Scientist: The target is a bacterial cupin domain-containing protein: MGDMKIGKRIIEHRRAKSLTIRDFAELTGLSSSLLSQLERDMGNPTLSALKSISSVLGIPLSALFIEEIDNESLILRKEDRKKIYNPDEKHIIYDVLTPNPLKSNVELLLMNLKSNSETYGGFSQHEGEEIAYVLEGETYIEFQNEEFLLFEGDTVRILSNRRHKFRNPTNKDIKVLFIKSKLAY

The starting minibinder is: RSIDDLTLSEIREIMDGVEDWFDEHGGVMTREQFEELSEFLAERFPDLVTPDQAKEFMKLNYPDYFKNF

A model of the two together, with the target as the first chain:
Amino acid sequence: MGDMKIGKRIIEHRRAKSLTIRDFAELTGLSSSLLSQLERDMGNPTLSALKSISSVLGIPLSALFIEEIDNESLILRKEDRKKIYNPDEKHIIYDVLTPNPLKSNVELLLMNLKSNSETYGGFSQHEGEEIAYVLEGETYIEFQNEEFLLFEGDTVRILSNRRHKFRNPTNKDIKVLFIKSKLAY
Amino acid sequence: RSIDDLTLSEIREIMDGVEDWFDEHGGVMTREQFEELSEFLAERFPDLVTPDQAKEFMKLNYPDYFKNF
Repeated sequence: MGDMKIGKRIIEHRRAKSLTIRDFAELTGLSSSLLSQLERDMGNPTLSALKSISSVLGIPLSALFIEEIDNESLILRKEDRKKIYNPDEKHIIYDVLTPNPLKSNVELLLMNLKSNSETYGGFSQHEGEEIAYVLEGETYIEFQNEEFLLFEGDTVRILSNRRHKFRNPTNKDIKVLFIKSKLAY
Repeated sequence: RSIDDLTLSEIREIMDGVEDWFDEHGGVMTREQFEELSEFLAERFPDLVTPDQAKEFMKLNYPDYFKNF
């Protein structure tokens, strides 16, 4: 749990727009006293007030909630990885490799798929493009009407909302790295 | 009650709940998990959000992650 302090974000963006506290109060419709308190991380404003502030500053509301991130916290150690799996179906386990996943514009997952198995019950699809990189072993990628064998080192681009699944018919466990950007390019 | 009336301290509580979910589950990869997280938040914070309000909250405050659910 981080200590979320918004005052620094407000000051930085207000000053970038060359607004005085008085200008800011006039534009937001909030009192100068309240705004001064918020810049010192005091007070307990509503989401409505925060929306007004972000609108005047010309930034998305989410930019107010970005915590200060020190460089040490940018490192995710292998032993600290979180795992995603269904406890009843352990033939596939995803390691979350993204440091700070709620605050990152990039998603990085490592899929561990056991021999003679496939990704869960049906085709996956989601918005946003992915690149899959076969880190270890060989696997099929199955689209709706076609499948292709991917060898170790191969990459595949999975288009936004394109239905797909992976199938490992081999006698070895495989690893596939998934990379997804959350930003539109 | 509208999510616009949530105070900063209440917003922090809900965000801590989202972080707790991510710590336990690693993220939200499917629409089913998004629905599960929404219900988790509403059950955890029944005086602050309904499941639909939790979805609205998440899309507003974590747009890069949730805007497409």

Colleague: All the structures and outcomes here are computed predictions, untested by experiment.

Scientist: What is the verdict on lysine in place of the binder's Ile11?

Colleague: Strongly detrimental to predicted binding. Ile11, in the first helix, rests against the target's Leu47 and Phe65. Lysine keeps Leu47 and hydrogen-bonds to the target's Pro45 backbone, but loses Phe65. That bond probably cannot pay for putting a charge among hydrophobic side chains.

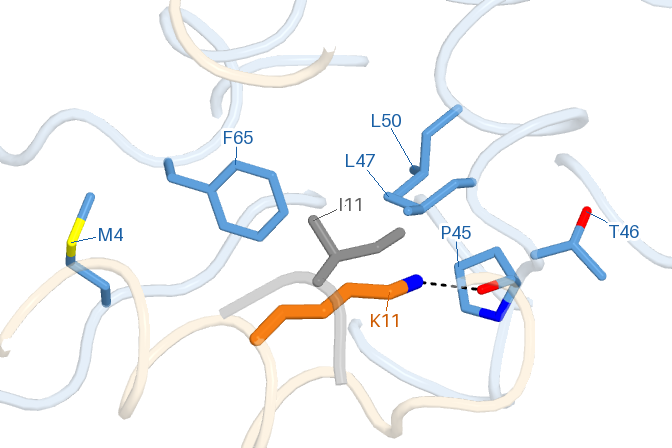
Lysine in place of Ile11 near the target's Pro45, Leu47 and Phe65, with the old side chain gray, the new one orange and target residues blue. The close-ups each come from a single predicted structure, whose polar contacts are dashed; the text goes by what most predictions agree on, which may be fewer bonds.

Scientist: Is a design with valine in place of Ile11 predicted to bind worse than the baseline?

Colleague: No, they're comparable. The shorter valine gives up the target's Leu47 but keeps Phe65, suggesting that hydrophobic character matters more here than exact size. We keep isoleucine.

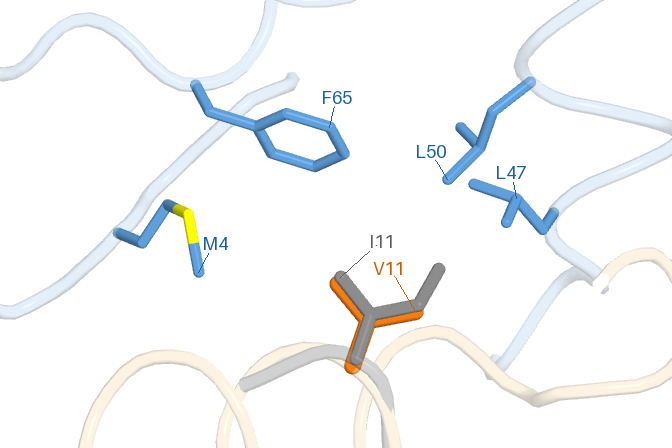
Valine in place of Ile11, with the target's Leu47, Leu50 and Phe65.

Scientist: With lysine in place of the binder's Leu60, does it hold onto the target any differently?

Colleague: Yes, it is predicted to lose hold badly. Leu60, in the third helix, lies against the target's Leu47, Lys51 and Leu61. With lysine, no reliable bound arrangement emerges. Repulsion from Lys51 is a plausible cause.

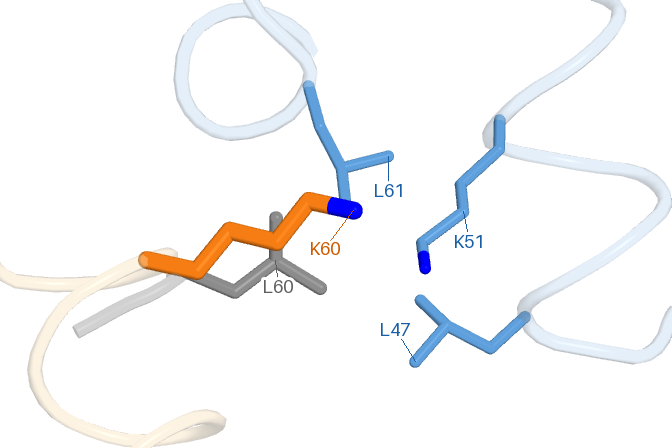
Lysine in place of Leu60, overlaid on the earlier design's pose beside the target's Leu47, Lys51 and Leu61.

Scientist: Does glutamine in place of Leu60 favour or disfavour binding?

Colleague: It favours predicted binding, and this design becomes the baseline. Glutamine trades leucine's packing for a hydrogen bond to the target's Lys51. Its neutral amide can accept a bond from that side chain, which may be why it suits a spot where lysine does not. Elsewhere, the binder's Met29, Thr30 and Tyr65 gain contact with the target's Tyr94, Tyr120 and Pro101, respectively.

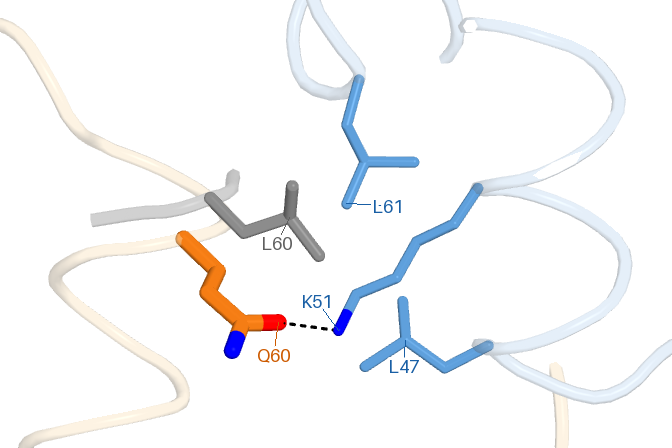
Glutamine in place of Leu60, with the target's Leu47, Lys51 and Leu61.

Scientist: Your verdict on phenylalanine in place of the binder's Leu6, with aspartate in place of Glu32?

Colleague: Very detrimental in the prediction. Loop position 6 keeps its backbone hydrogen bond to the target's Leu47, while position 32, in the second helix, loses a faint contact with the target's Asn86. Farther off, the binder's Val18, Phe22 and Met29 each lose a hydrophobic contact. The binder may sit differently, but neither substitution can be singled out.

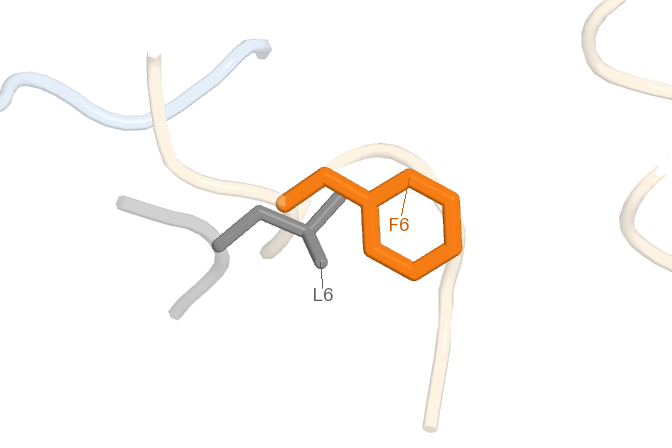
Phenylalanine in place of Leu6, with no target residue near enough to draw.

Scientist: Does the binder fare worse with histidine in place of Leu8 and tyrosine in place of Glu19?

Colleague: Yes, far worse: the prediction finds no dependable pose. Both sit in the first helix. Leu8 hydrogen-bonds through its backbone to the target's Asn44 and Pro45 and packs against Pro45, whereas Glu19 only grazes the target's Met1 and Leu102. A polar ring may fit poorly in leucine's space, though either substitution could be responsible.

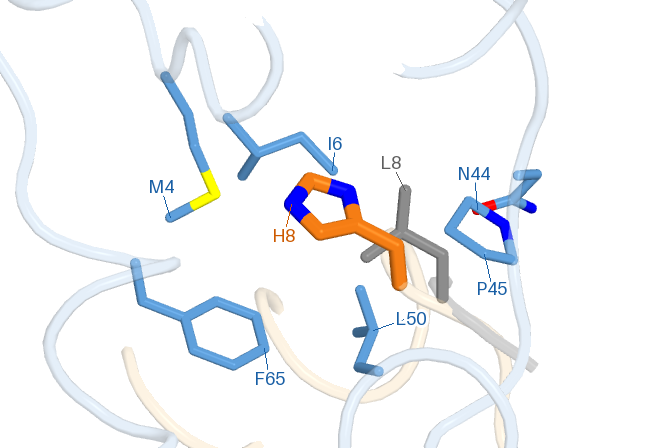
Histidine in place of Leu8, with the target's Ile6, Asn44, Pro45 and Phe65.

Scientist: If we put aspartate in place of the binder's Leu6 and tyrosine in place of Phe22, does its hold change?

Colleague: Yes, the predicted hold is much weaker, with no convincing placement on the target. In the baseline, Leu6 makes its backbone bond, and Phe22, in the first helix, covers the target's Pro101 and Leu102. Both substitutions add polarity to hydrophobic positions, but their effects can't be separated.

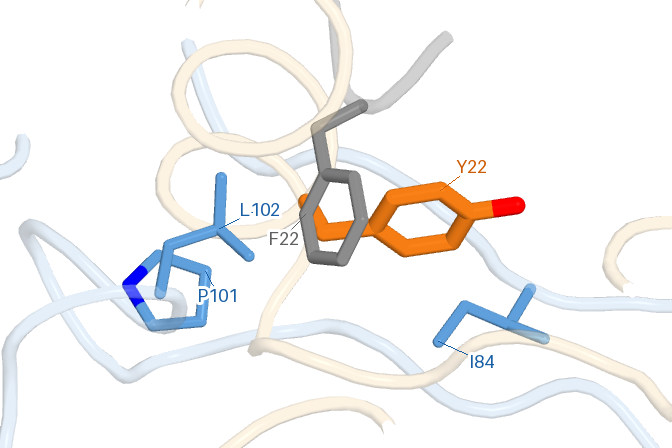
Tyrosine in place of Phe22, overlaid on the earlier design's pose near the target's Ile84, Pro101 and Leu102.

Scientist: How do methionine in place of the binder's Phe22 and glutamate in place of Asp23 bear on binding?

Colleague: Together they disfavour predicted binding. Glutamate preserves the backbone hydrogen bond from position 23 to the target's Lys82. Methionine touches the target's Leu102 but misses Pro101, so losing the broad ring may matter, although this pair doesn't isolate it.

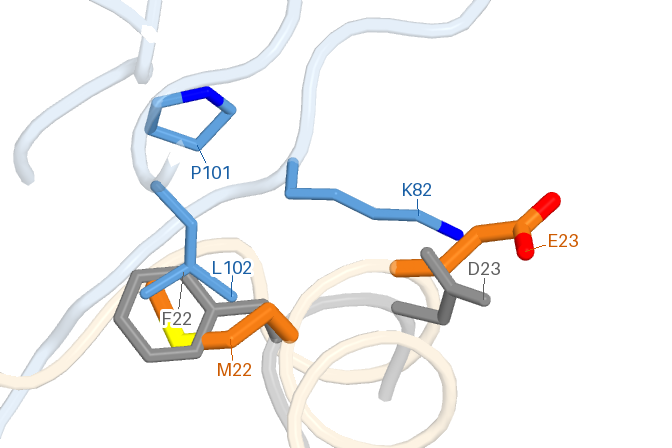
Methionine in place of Phe22 and glutamate in place of Asp23, with the target's Lys82, Pro101 and Leu102.

Scientist: And the verdict on proline in place of the binder's Met29, plus arginine in place of Lys67?

Colleague: Heavily detrimental, as modelled. Met29 reaches from a loop to the target's Ile84, Tyr94 and Leu109, while compact proline makes no stable contact. In the fourth helix, Lys67 touches the target's Lys182 and hydrogen-bonds to its backbone. Arginine instead meets the target's His126 and brings its positive charge near Lys180. Lost packing and repulsion could both contribute.

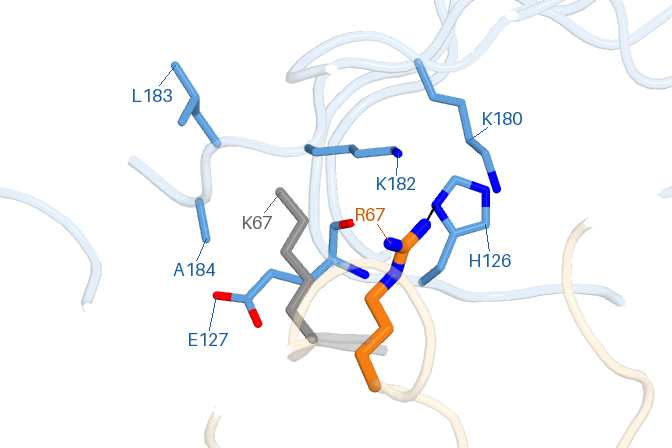
Arginine in place of Lys67, with the target's His126, Lys180 and Lys182.

Scientist: Is binding worse with tyrosine in place of the binder's Ser9 and tryptophan in place of Asp64?

Colleague: No, predicted binding is about level, so the baseline stands. At position 9, in the first helix, tyrosine keeps the backbone bond to the target's Asn44 and replaces serine's side-chain bond with packing. In the fourth helix, tryptophan leans on the target's Lys182, as aspartate does. Both sites seem to have room for a ring, with no net gain.

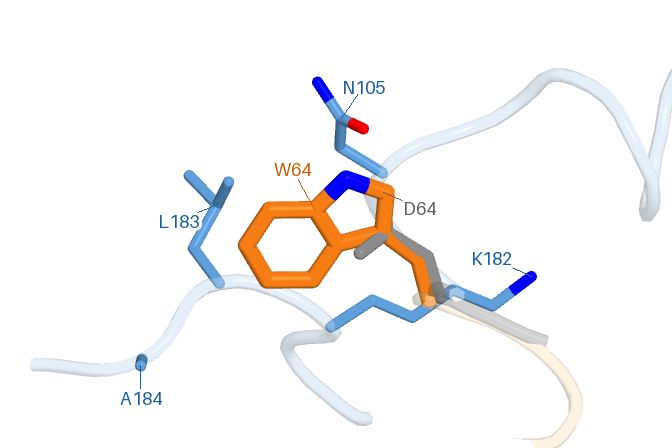
Tryptophan in place of Asp64, with the target's Asn105 and Lys182.

Scientist: Does isoleucine in place of the binder's Leu6 alter its grip?

Colleague: Yes, the modelled grip falls sharply, and no trustworthy pose remains. Leucine's bond to the target's Leu47 uses only backbone atoms, so the contacts don't explain this. Perhaps leucine's particular shape supports the binder's own loop, which would also fit the designs carrying phenylalanine or aspartate there.

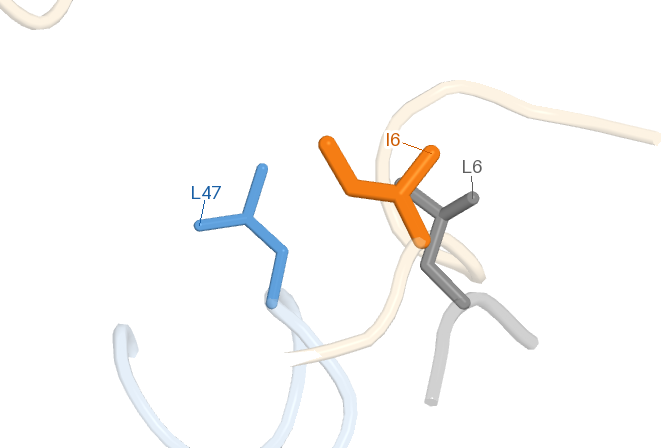
Isoleucine in place of Leu6, beside the target's Leu47.

Scientist: Do phenylalanine in place of the binder's His25 and aspartate in place of Asn61 help or hinder binding?

Colleague: They greatly hinder predicted binding, leaving the pose uncertain. His25, in the first helix, just brushes the target's Lys83 and Ile84. Asn61, in the third, lightly touches the target's Leu47, Leu61, Ser62 and Phe65. A charge might be costly on that largely hydrophobic surface, but the phenylalanine could also be to blame.

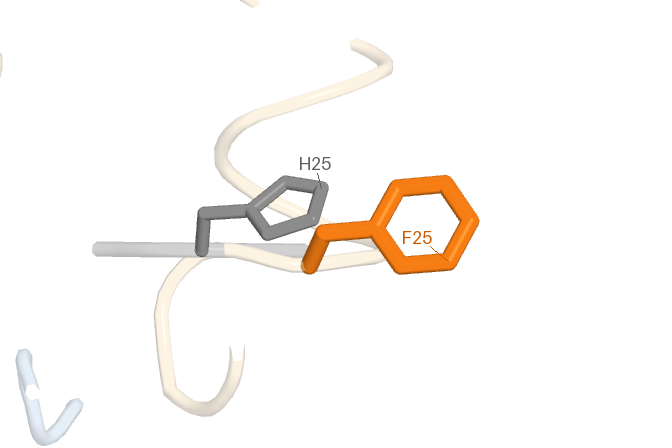
Phenylalanine in place of His25, with no target residue close enough to show.

Scientist: What's the verdict on methionine in place of the binder's Glu19?

Colleague: Severely detrimental, with no credible complex predicted. Glu19 makes only glancing contact with the target's Met1 and Leu102, which doesn't account for so large an effect. Its charge or polarity may matter, a reading that also fits the design with tyrosine there.

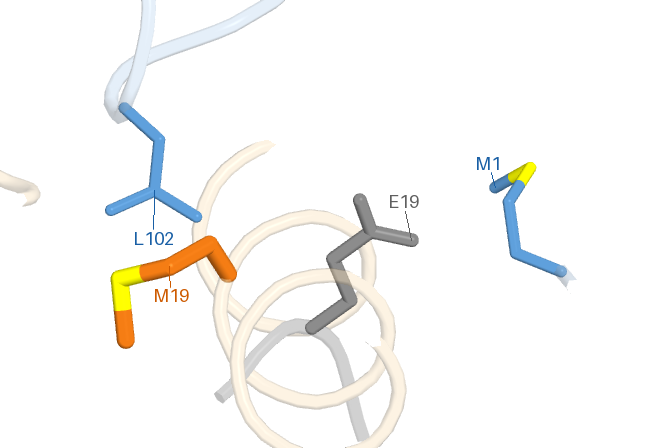
Methionine in place of Glu19, overlaid on the earlier design's pose near the target's Met1 and Leu102.

Scientist: Is valine in place of the binder's Phe22 worse than the baseline?

Colleague: Yes, it is predicted to bind worse. Like methionine, valine retains the target's Leu102 and loses Pro101. The neighbouring bond from the binder's Asp23 to the target's Lys82 also goes. This lone substitution suggests that phenylalanine's reach is useful, though the design containing tyrosine warns that a ring may not be enough.

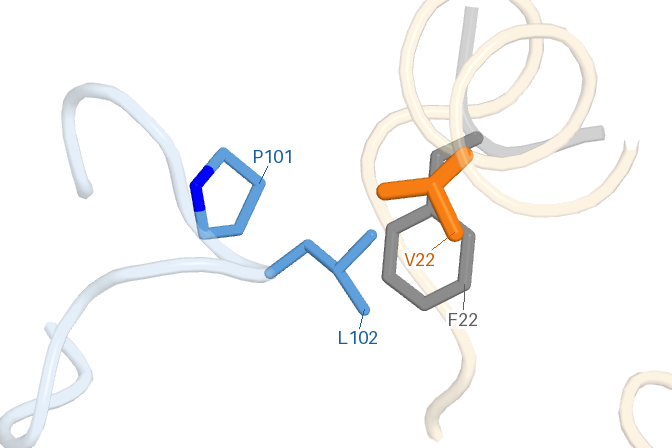
Valine in place of Phe22, with the target's Pro101 and Leu102.

Scientist: Does the binder hold on differently with leucine in place of Glu19 and valine in place of Gly27?

Colleague: Yes, far less well in the prediction, which settles on no clear pose. Gly27 sits in a loop, skimming the target's Ile84, and valine might restrict that turn. But losing Glu19 may suffice, as it does with methionine.

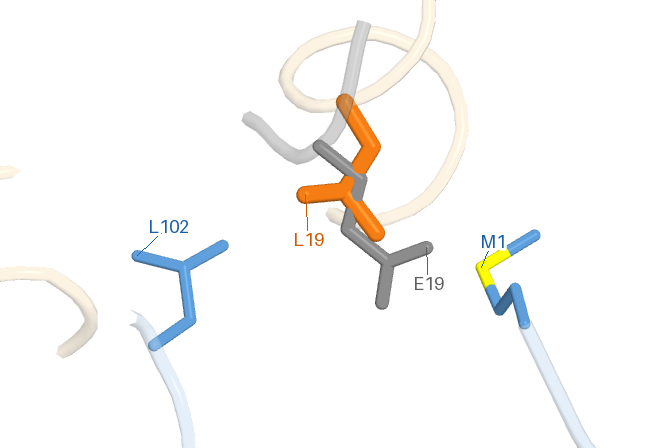
Leucine in place of Glu19, with the target's Met1 and Leu102.

Scientist: Do arginine in place of the binder's Met29 and leucine in place of Asn61 favour or disfavour binding?

Colleague: They favour predicted binding, and both are carried forward. Arginine keeps methionine's contacts with the target's Ile84, Tyr94 and Leu109, presumably through a long stem that proline lacks. Leucine packs against the target's Phe65, which asparagine barely reaches, and the binder's Leu8 now meets Phe65 too. Fuller hydrophobic coverage may help, but the credit belongs to the pair.

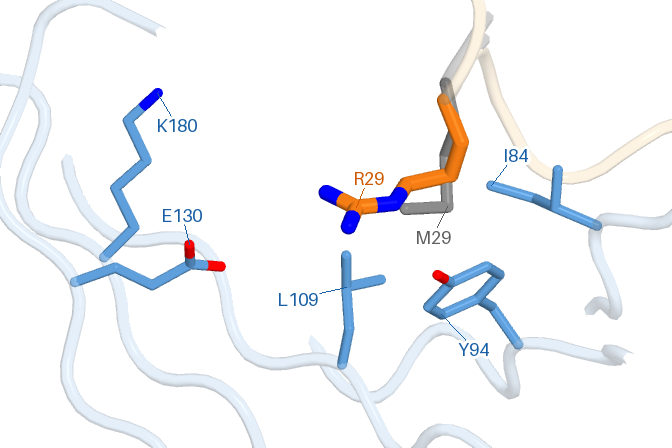
Arginine in place of Met29, with the target's Ile84, Tyr94, Leu109, Glu130 and Lys180.

Scientist: Which design is best overall?

Colleague: That one, combining Arg29, Gln60 and Leu61. It is predicted to bind far better than the start, with a confidently modelled interface. Its sequence is: RSIDDLTLSEIREIMDGVEDWFDEHGGVRTREQFEELSEFLAERFPDLVTPDQAKEFMKQLYPDYFKNF

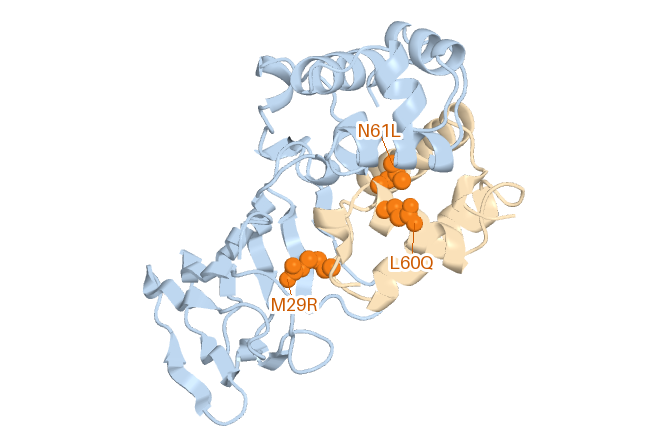
The final complex, with the target pale blue, the binder pale orange and side chains that differ from the start as orange spheres.

Scientist: So what does this target want from a binder?

Colleague: The predictions favour hydrophobic side chains at binder positions 8, 11, 15 and 61 around the target's Phe65, and phenylalanine at 22 across its Pro101 and Leu102. Backbone bonds from binder positions 4, 6, 8 and 9 anchor the target's stretch from Asn44 to Ser48. Position 60 suits a neutral hydrogen-bond acceptor facing the target's Lys51, and position 29 appears to want a long side chain reaching its Ile84, Tyr94 and Leu109.

They also favour keeping the binder's Leu6 and Glu19. In the final model, Glu19 forms a salt bridge with the target's Lys103, a possible clue to its importance. They disfavour lysine at 11 or 60, smaller side chains at 22 and hydrophobic replacements at 19. Proline at 29 and aspartate at 61 look risky too, though each appears only alongside another substitution.